# Side-chain substitutions in an antibody against pyrroline-5-carboxylate reductase

This site on pyrroline-5-carboxylate reductase posed a problem of mixed chemistry. Along a helix and its neighbouring strand, small hydroxyl groups and exposed backbone lay among greasy side chains and glutamates, so an antibody Fv had to cover the nonpolar patches without stranding polar groups. All structures and effects here came from computational prediction, and none was measured.

Target sequence: MKATLSQAISTKLFVSILAGTTLEVLKQVGSVADLITLQCKIQFGKLCEVITGARVIRVMANTPMLVGAGVSVYAGGHNATSEDLTMVGSLLSVVGISEMVPEYLINAAGALAGCGPAFVYIIIEALSDGAVKMGLPRAMATQFSAQTVLGAAKMVLQTGKHPAQLKDEVCSAGGSTITGVHAMECGGVRNALMNAVEAAAIRSAELCPKK

Starting Fv: VH: QVQLVQSGAEVKKPGASVKVSCKASGYTYTSYFISWVRQAPGQGLEWMGVIDQDGKPSYAQKLQGRVTMTTDTSTSTAYMELRSLRSDDTAVYYCARWRNGGLDVWGQGTTVTVSS VL: DIQMTQSPSSLSASVGDRVTITCRASEDILMVLSWYQQKPGKAPKLLIYAARRLQTGVPSRFSGSGSGTDFTLTISSLQPEDFATYYCQQFLTSHTFGQGTKLEIK

Predicted complex (target, then binder):
Amino acid sequence: MKATLSQAISTKLFVSILAGTTLEVLKQVGSVADLITLQCKIQFGKLCEVITGARVIRVMANTPMLVGAGVSVYAGGHNATSEDLTMVGSLLSVVGISEMVPEYLINAAGALAGCGPAFVYIIIEALSDGAVKMGLPRAMATQFSAQTVLGAAKMVLQTGKHPAQLKDEVCSAGGSTITGVHAMECGGVRNALMNAVEAAAIRSAELCPKK
Amino acid sequence: QVQLVQSGAEVKKPGASVKVSCKASGYTYTSYFISWVRQAPGQGLEWMGVIDQDGKPSYAQKLQGRVTMTTDTSTSTAYMELRSLRSDDTAVYYCARWRNGGLDVWGQGTTVTVSS
Amino acid sequence: DIQMTQSPSSLSASVGDRVTITCRASEDILMVLSWYQQKPGKAPKLLIYAARRLQTGVPSRFSGSGSGTDFTLTISSLQPEDFATYYCQQFLTSHTFGQGTKLEIK
Repeated sequence: MKATLSQAISTKLFVSILAGTTLEVLKQVGSVADLITLQCKIQFGKLCEVITGARVIRVMANTPMLVGAGVSVYAGGHNATSEDLTMVGSLLSVVGISEMVPEYLINAAGALAGCGPAFVYIIIEALSDGAVKMGLPRAMATQFSAQTVLGAAKMVLQTGKHPAQLKDEVCSAGGSTITGVHAMECGGVRNALMNAVEAAAIRSAELCPKK
Repeated sequence: QVQLVQSGAEVKKPGASVKVSCKASGYTYTSYFISWVRQAPGQGLEWMGVIDQDGKPSYAQKLQGRVTMTTDTSTSTAYMELRSLRSDDTAVYYCARWRNGGLDVWGQGTTVTVSS
Repeated sequence: DIQMTQSPSSLSASVGDRVTITCRASEDILMVLSWYQQKPGKAPKLLIYAARRLQTGVPSRFSGSGSGTDFTLTISSLQPEDFATYYCQQFLTSHTFGQGTKLEIK
């Protein structure tokens, strides 16, 4: 039973998902998490031209997939079937959000998703440092900061409310929350994050050869 | 919000064809797949096929040769046509959006009755 | 095609009971499985996807577990609105459904 499924997966995935590594690596993968560590550095269009008739699916995923909270995007080549695409998308959904996009959006979504974790790790560290400054032990400060970021992200995803609305709902008149928000505005946090995303996207485009 | 609205009930004779429509609203239709599922009276769910945003279908082997699934992106509408109808094709036909490994939005169903 | 076999075919239970429904795949489907609830005369409703992930808006008393070939849907404390038919579905290939499990009031 496992041999039949492995053979079917290795045949389709070799055609569907190509990384800089070999078909042998794809055949060894028995779980979605292992598949997601394979990032394709080959331009999708060039690969299709080299391997005539191949069923190719390009996947871009981020490292939070390792804890089941990743973002994955994928695009199918000329020969990829709807069944190939639903198989890959369903496998990726085990470890996070997965979306099929046109190939031109894979690089843009990849820049946000790929670099974004680093930006958020800096935010968690900064919150933790602020809490330590105010008297919390380091271990508690880091744990609470990480959990607060996780909870806020879940509120955005699960409620469907605009982040500005959710922010306003926790700000009482003249309270500590709005005071902290004002300090963040004075520090230019919005500008810093917008600039970080822009710089990452520009650098990502520079690393991608022009066709 | 997100809705799939199907065409109305059909009564057909054996040997005829039926074409069921499924109009999507409230999301970007071209970003998601549409699956077709049917349910005979008193029976379970039977997958019929799926069509991607490029209009490429994949069909259940049992129905290969008798079914055609298409899309019209300008109207955000998917279509399923079943030909050479038999009495055992009597069922409720559903369209459903595939997203993230599940059929998360379903149409209301279209009853197709095949009788002499 | 991958065959999906549900157990039991029907089940009687009381409000407040813990209920488990199983789904067995004829081949390893990893975790590529979803669970649906269907009430008479209505379209199915997605409960669980990726074997274990709760769909938005579904009460937390529903949970999914398993991987490979054996999967379980659990309702921790049965409510009156939970009496329905439940289906599993795999998305590895040919997207087949289980035959259904009817959950009835005892």

Numbering runs sequentially along each chain. Antibody residues are marked heavy or light, and each variant was compared with the template, the best design up to that point.

## Light leucine 30 to serine

Under light leucine 30 to serine, predicted affinity went down. The leucine, in CDR-L1, had rested against target Leu91, and the variant could not be placed confidently. Serine probably offered too little nonpolar surface.

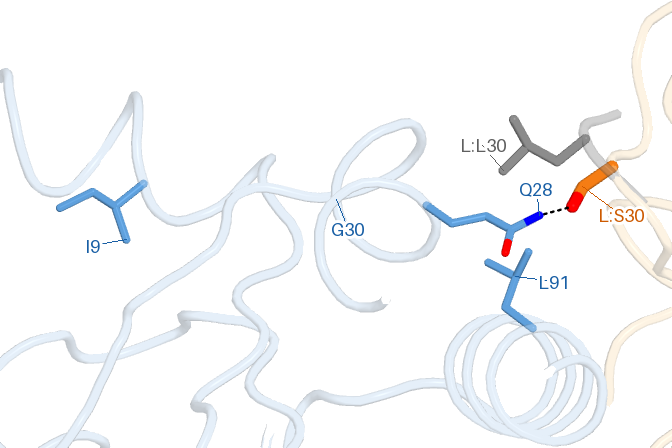
Light leucine 30 to serine near target Ile9, Gln28 and Leu91, with the old side chain gray, the new one orange and target residues blue. The close-ups each come from a single predicted structure, whose polar contacts are dashed; the text follows the consensus of the predictions, so the two can differ.

## Heavy asparagine 100 to glutamine, light leucine 30 to phenylalanine

With heavy asparagine 100 to glutamine and light leucine 30 to phenylalanine, the modelled grip was tighter. In CDR-H3, asparagine had hydrogen-bonded to target Ser98; the longer glutamine reached the backbone of both Gly96 and Ser98 and lay against Ser93 and Ile97. The phenylalanine met target Val25 and Leu26 in place of Leu91. Either could have contributed, and both entered the template.

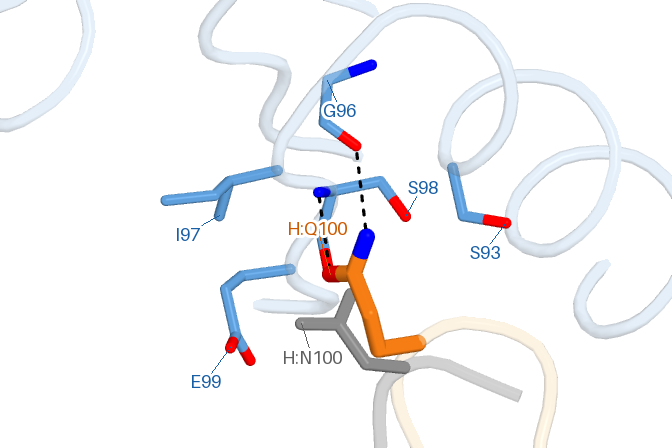
Heavy asparagine 100 to glutamine beside target Ser93, Gly96, Ile97 and Ser98.

## Light threonine 93 to arginine

There was reason to expect stronger binding from light threonine 93 to arginine, which was kept. Both residues only grazed target Glu83 from CDR-L3. A positive charge near that carboxylate may have helped, but no salt bridge appeared, and the contacts left the gain unexplained.

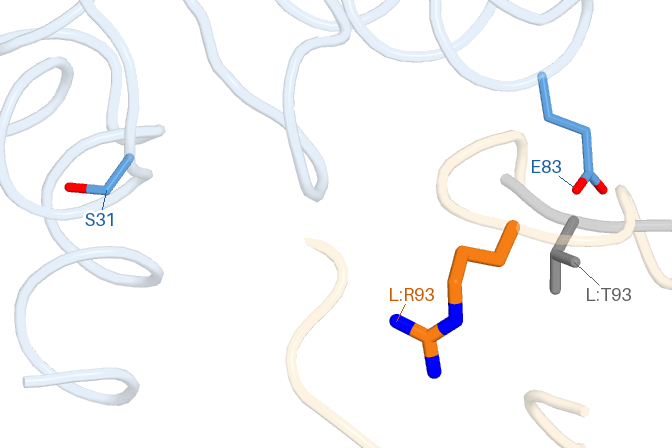
Light threonine 93 to arginine near target Ser31 and Glu83.

## Heavy serine 58 to threonine, light valine 32 to leucine

Heavy serine 58 to threonine with light valine 32 to leucine rendered the antibody far less sticky in the prediction. The serine had hydrogen-bonded to target Ser82, and the valine had sat against Ser90 and Leu91. No reliable pose emerged, and either added bulk could have crowded the helix.

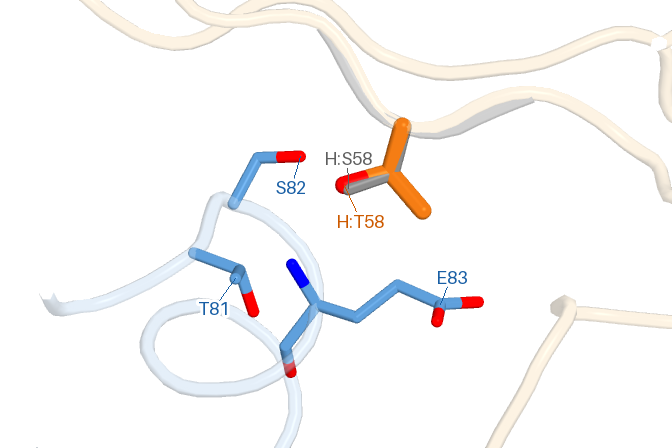
Heavy serine 58 to threonine, overlaid on the template's pose, near target Thr81, Ser82 and Glu83.

## Light methionine 31 to isoleucine

For this antibody, light methionine 31 to isoleucine greatly hindered predicted binding. The methionine had leaned on target Val94, and the variant's placement was uncertain. Isoleucine is also hydrophobic, so its stiffer, branched shape was the likelier problem.

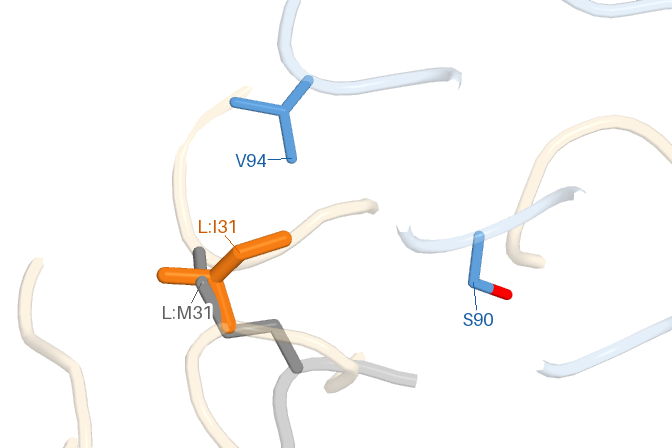
Light methionine 31 to isoleucine beside target Ser90 and Val94.

## Heavy serine 31 to threonine, heavy tryptophan 98 to proline

Under heavy serine 31 to threonine and heavy tryptophan 98 to proline, computed affinity fell. The tryptophan had covered target Thr86, Gly89 and Ser90, whereas proline reached only Thr86. Heavy position 31 lost its faint contact, and hydrogen bonding to target Ser82 passed from heavy Ser58 to heavy Asp52. Uncovering the helix seemed the likeliest cost.

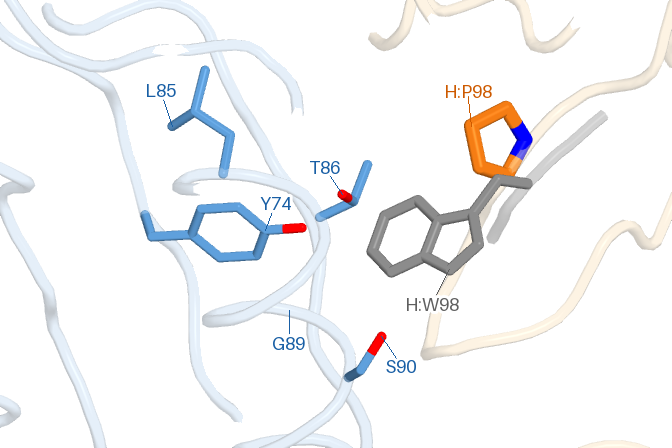
Heavy tryptophan 98 to proline near target Thr86, Gly89 and Ser90.

## Heavy serine 31 to phenylalanine, light leucine 92 to phenylalanine

The variant with heavy serine 31 and light leucine 92 both changed to phenylalanine had a looser predicted grip. The heavy-chain ring reached target Pro102 and Leu105, while the light-chain ring stayed on Met87. Heavy Tyr32 gained a hydrogen bond to target Glu99, but heavy Trp98 left Ser90 and heavy Ser58 lost its backbone bond to Ser82. Peripheral gains may have disturbed the central fit.

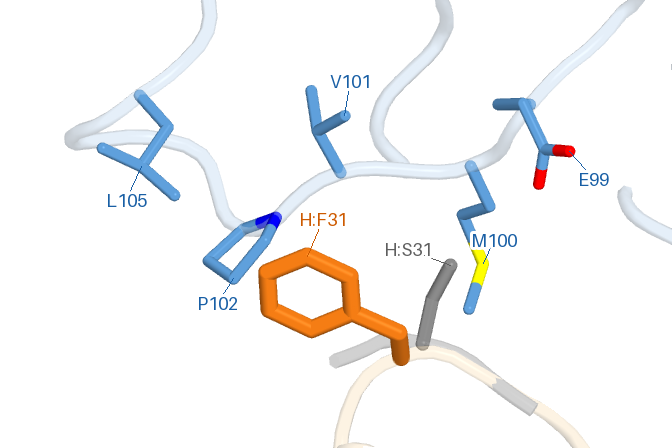
Heavy serine 31 to phenylalanine near target Met100, Pro102 and Leu105.

## Heavy tryptophan 98 to tyrosine

Heavy tryptophan 98 to tyrosine was expected to strengthen binding, and joined the template. Tyrosine gave up target Gly89 but stayed against Thr86, adding hydrogen bonds to the backbone of Thr86 and Ser90 and to the Ser90 side chain. A ring bearing a hydroxyl apparently suited this partly polar face. Bonding to target Ser82 also shifted from heavy Ser58 to heavy Asp52 and Lys56.

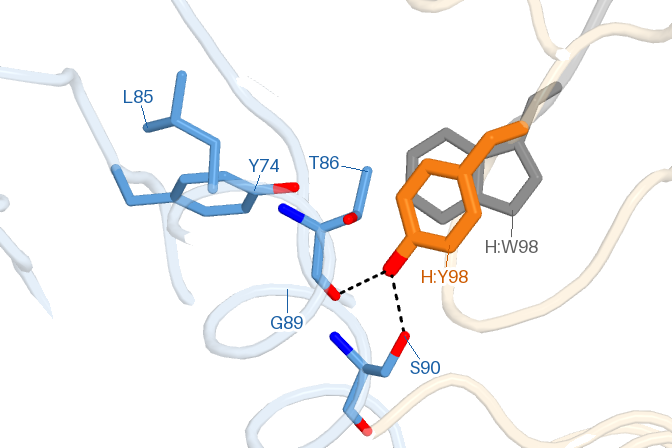
Heavy tryptophan 98 to tyrosine beside target Thr86, Gly89 and Ser90.

## Light phenylalanine 91 to isoleucine

In the model, light phenylalanine 91 to isoleucine left the antibody about as sticky as before, and the template stood. Both side chains merely brushed target Thr86, Met87 and Ser90, so the ring was probably contributing little directly.

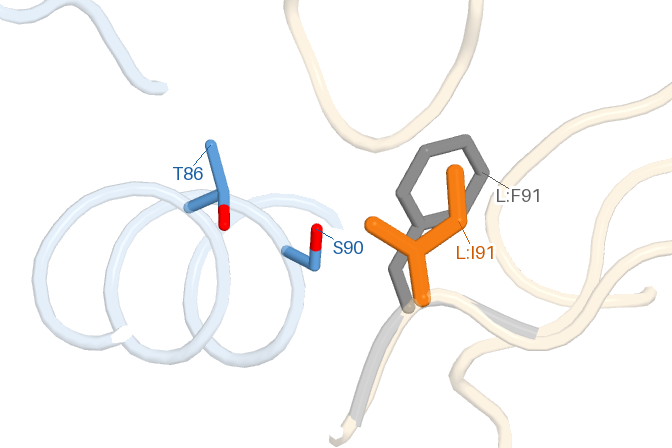
Light phenylalanine 91 to isoleucine near target Thr86 and Ser90.

## Light phenylalanine 30 to tyrosine, light valine 32 to alanine

Light phenylalanine 30 to tyrosine with light valine 32 to alanine badly hindered computed binding, leaving no trustworthy pose. The phenylalanine had by then only skimmed target Leu91, while the valine nestled against Ser90 and Leu91. Shrinking the valine may have opened a gap, though the new hydroxyl could also have been responsible.

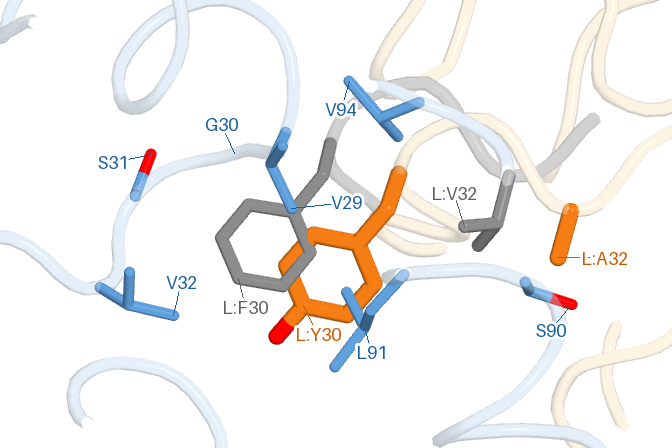
Light phenylalanine 30 to tyrosine and valine 32 to alanine near target Val29, Ser90, Leu91 and Val94.

## Heavy glycine 101 to asparagine

Under heavy glycine 101 to asparagine, predicted affinity dropped sharply. Glycine had scarcely met target Ser90 and Ser93; asparagine hydrogen-bonded to both, and heavy Gln100 gained a bond to target Glu99. These contacts did not explain the loss. Perhaps CDR-H3 needed glycine's small size or backbone freedom.

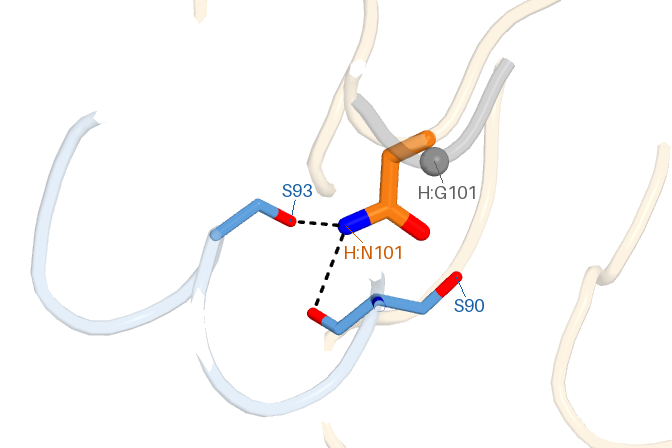
Heavy glycine 101 to asparagine beside target Ser90 and Ser93.

## Light methionine 31 to isoleucine, light phenylalanine 91 to leucine

With light methionine 31 to isoleucine and light phenylalanine 91 to leucine, the modelled grip was far looser. Isoleucine still touched target Val94, but light Arg53 lost its bond to the target Gly68 backbone, and the leucine grazed only Thr86. Having already fared badly alone, the isoleucine was the main suspect.

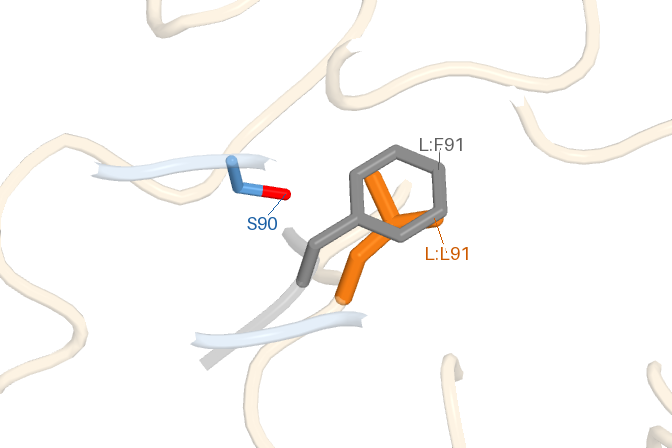
Light phenylalanine 91 to leucine near target Ser90.

## Heavy phenylalanine 33 to isoleucine, heavy aspartate 52 to alanine

Stronger binding was expected from heavy phenylalanine 33 to isoleucine with heavy aspartate 52 to alanine, and both were carried forward. Isoleucine released target Leu85 but kept Thr86 and Met100. Alanine retained the backbone bond to Ser82 and the Met100 contact while settling against Ser82, and heavy Lys56 gained a backbone bond to target Ala80. Removing a charge beside the methionine or trimming bulk might have helped; the two were not separated.

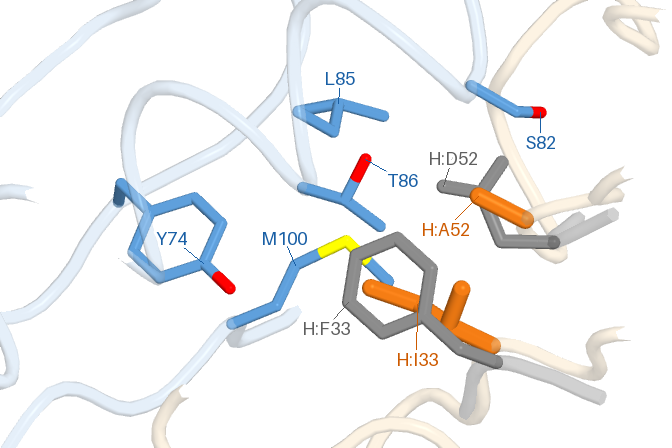
Heavy phenylalanine 33 to isoleucine and aspartate 52 to alanine near target Ser82, Leu85, Thr86 and Met100.

## Light serine 94 to glutamine

Light serine 94 to glutamine made the antibody no more or less sticky in the prediction, and was not kept. Both residues bonded to target Glu83 through their own backbone, which presumably made the side chain unimportant.

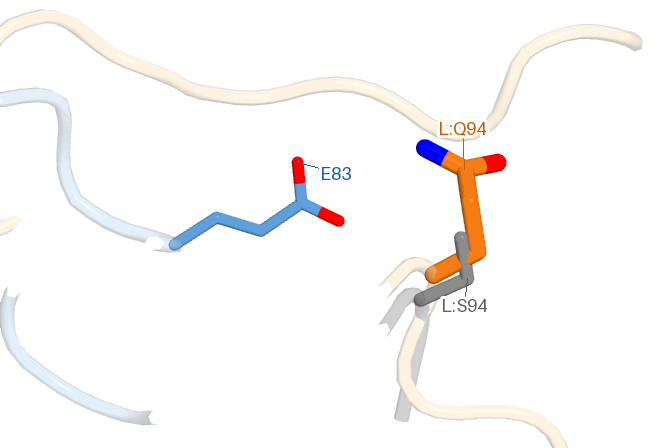
Light serine 94 to glutamine beside target Glu83.

## Heavy glycine 55 to leucine

Heavy glycine 55 to leucine was neutral for predicted binding, so glycine stayed. Where glycine had made only glancing contact, leucine lay against target Gly76, Ala80, Thr81 and Leu85. However, heavy Ala52 left target Met100 and heavy Lys56 lost its bond to Ala80, possibly cancelling the gain.

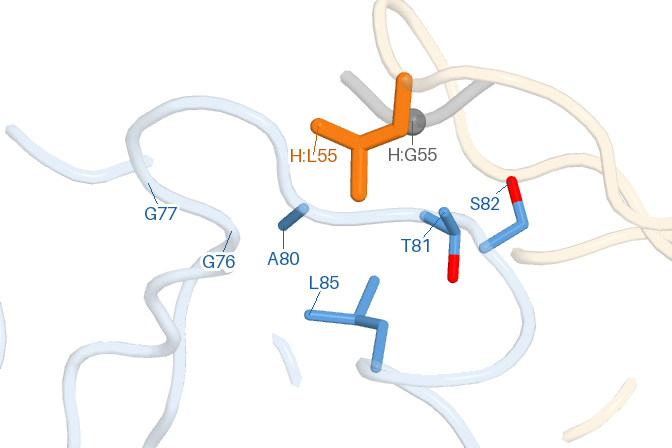
Heavy glycine 55 to leucine near target Gly76, Ala80, Thr81 and Leu85.

## Light arginine 53 to lysine

Under light arginine 53 to lysine, computed affinity held steady, and arginine remained. Lysine lost the bond to the target Gly68 backbone, kept those to Ser93 and Val94, and leaned on Val94. Either cation seemed able to satisfy the carbonyls at the helix end.

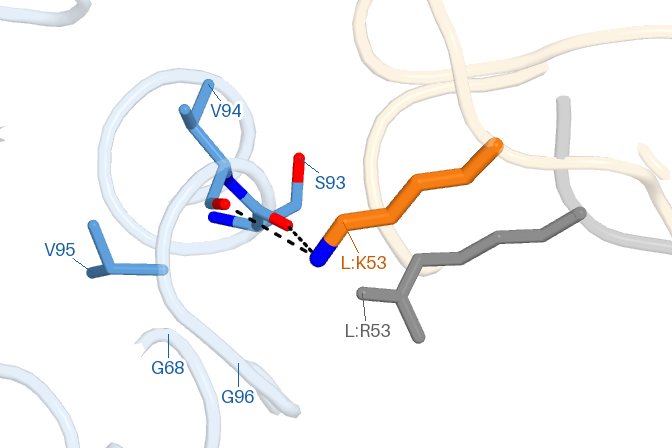
Light arginine 53 to lysine near target Gly68, Ser93 and Val94.

## Heavy serine 31 to threonine, light phenylalanine 91 to methionine

With heavy serine 31 to threonine and light phenylalanine 91 to methionine, the predicted grip was no tighter or looser, and neither was kept. Threonine met target Pro102 and methionine stayed marginal, while heavy Ala52 lost its packing on target Ser82 and heavy Lys56 its bond to Ala80. Tolerance of threonine here pointed to proline as the cause of the earlier loss.

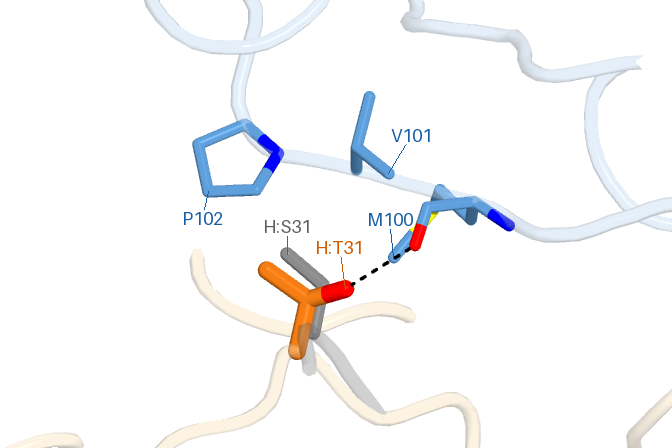
Heavy serine 31 to threonine near target Met100, Val101 and Pro102.

## The resulting design and what the target wanted

The best design carried heavy Ile33, Ala52, Tyr98 and Gln100 with light Phe30 and Arg93. It was predicted to bind far better than the start, through a confidently modelled interface.

Final Fv: VH: QVQLVQSGAEVKKPGASVKVSCKASGYTYTSYIISWVRQAPGQGLEWMGVIAQDGKPSYAQKLQGRVTMTTDTSTSTAYMELRSLRSDDTAVYYCARYRQGGLDVWGQGTTVTVSS VL: DIQMTQSPSSLSASVGDRVTITCRASEDIFMVLSWYQQKPGKAPKLLIYAARRLQTGVPSRFSGSGSGTDFTLTISSLQPEDFATYYCQQFLRSHTFGQGTKLEIK

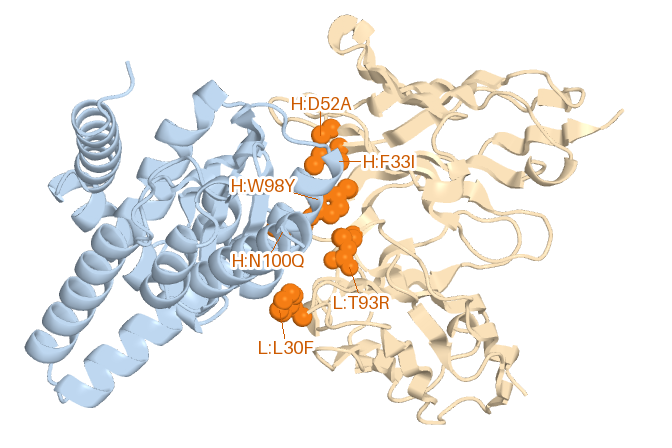
The final complex, with the target pale blue, the antibody pale orange and side chains differing from the start as orange spheres.

The predictions favored a hydroxyl-bearing ring at heavy 98 against target Thr86 and Ser90, and a cation at light 53 for the helix end. The best model also had an amide at heavy 100 along the target strand, heavy Arg99 paired with target Glu99, and compact nonpolar residues at heavy 33 and 52 against target Met100. Light 30 to 32 supplied hydrophobic cover for target Leu91 and Val94, and arginine was preferred to threonine at light 93.

The predictions argued against serine at light 30, isoleucine at light 31 and asparagine in place of heavy Gly101, and less certainly against proline at heavy 98 or resizing light Val32. Extra contacts at the rim, from heavy 31 or 55, brought no predicted gain.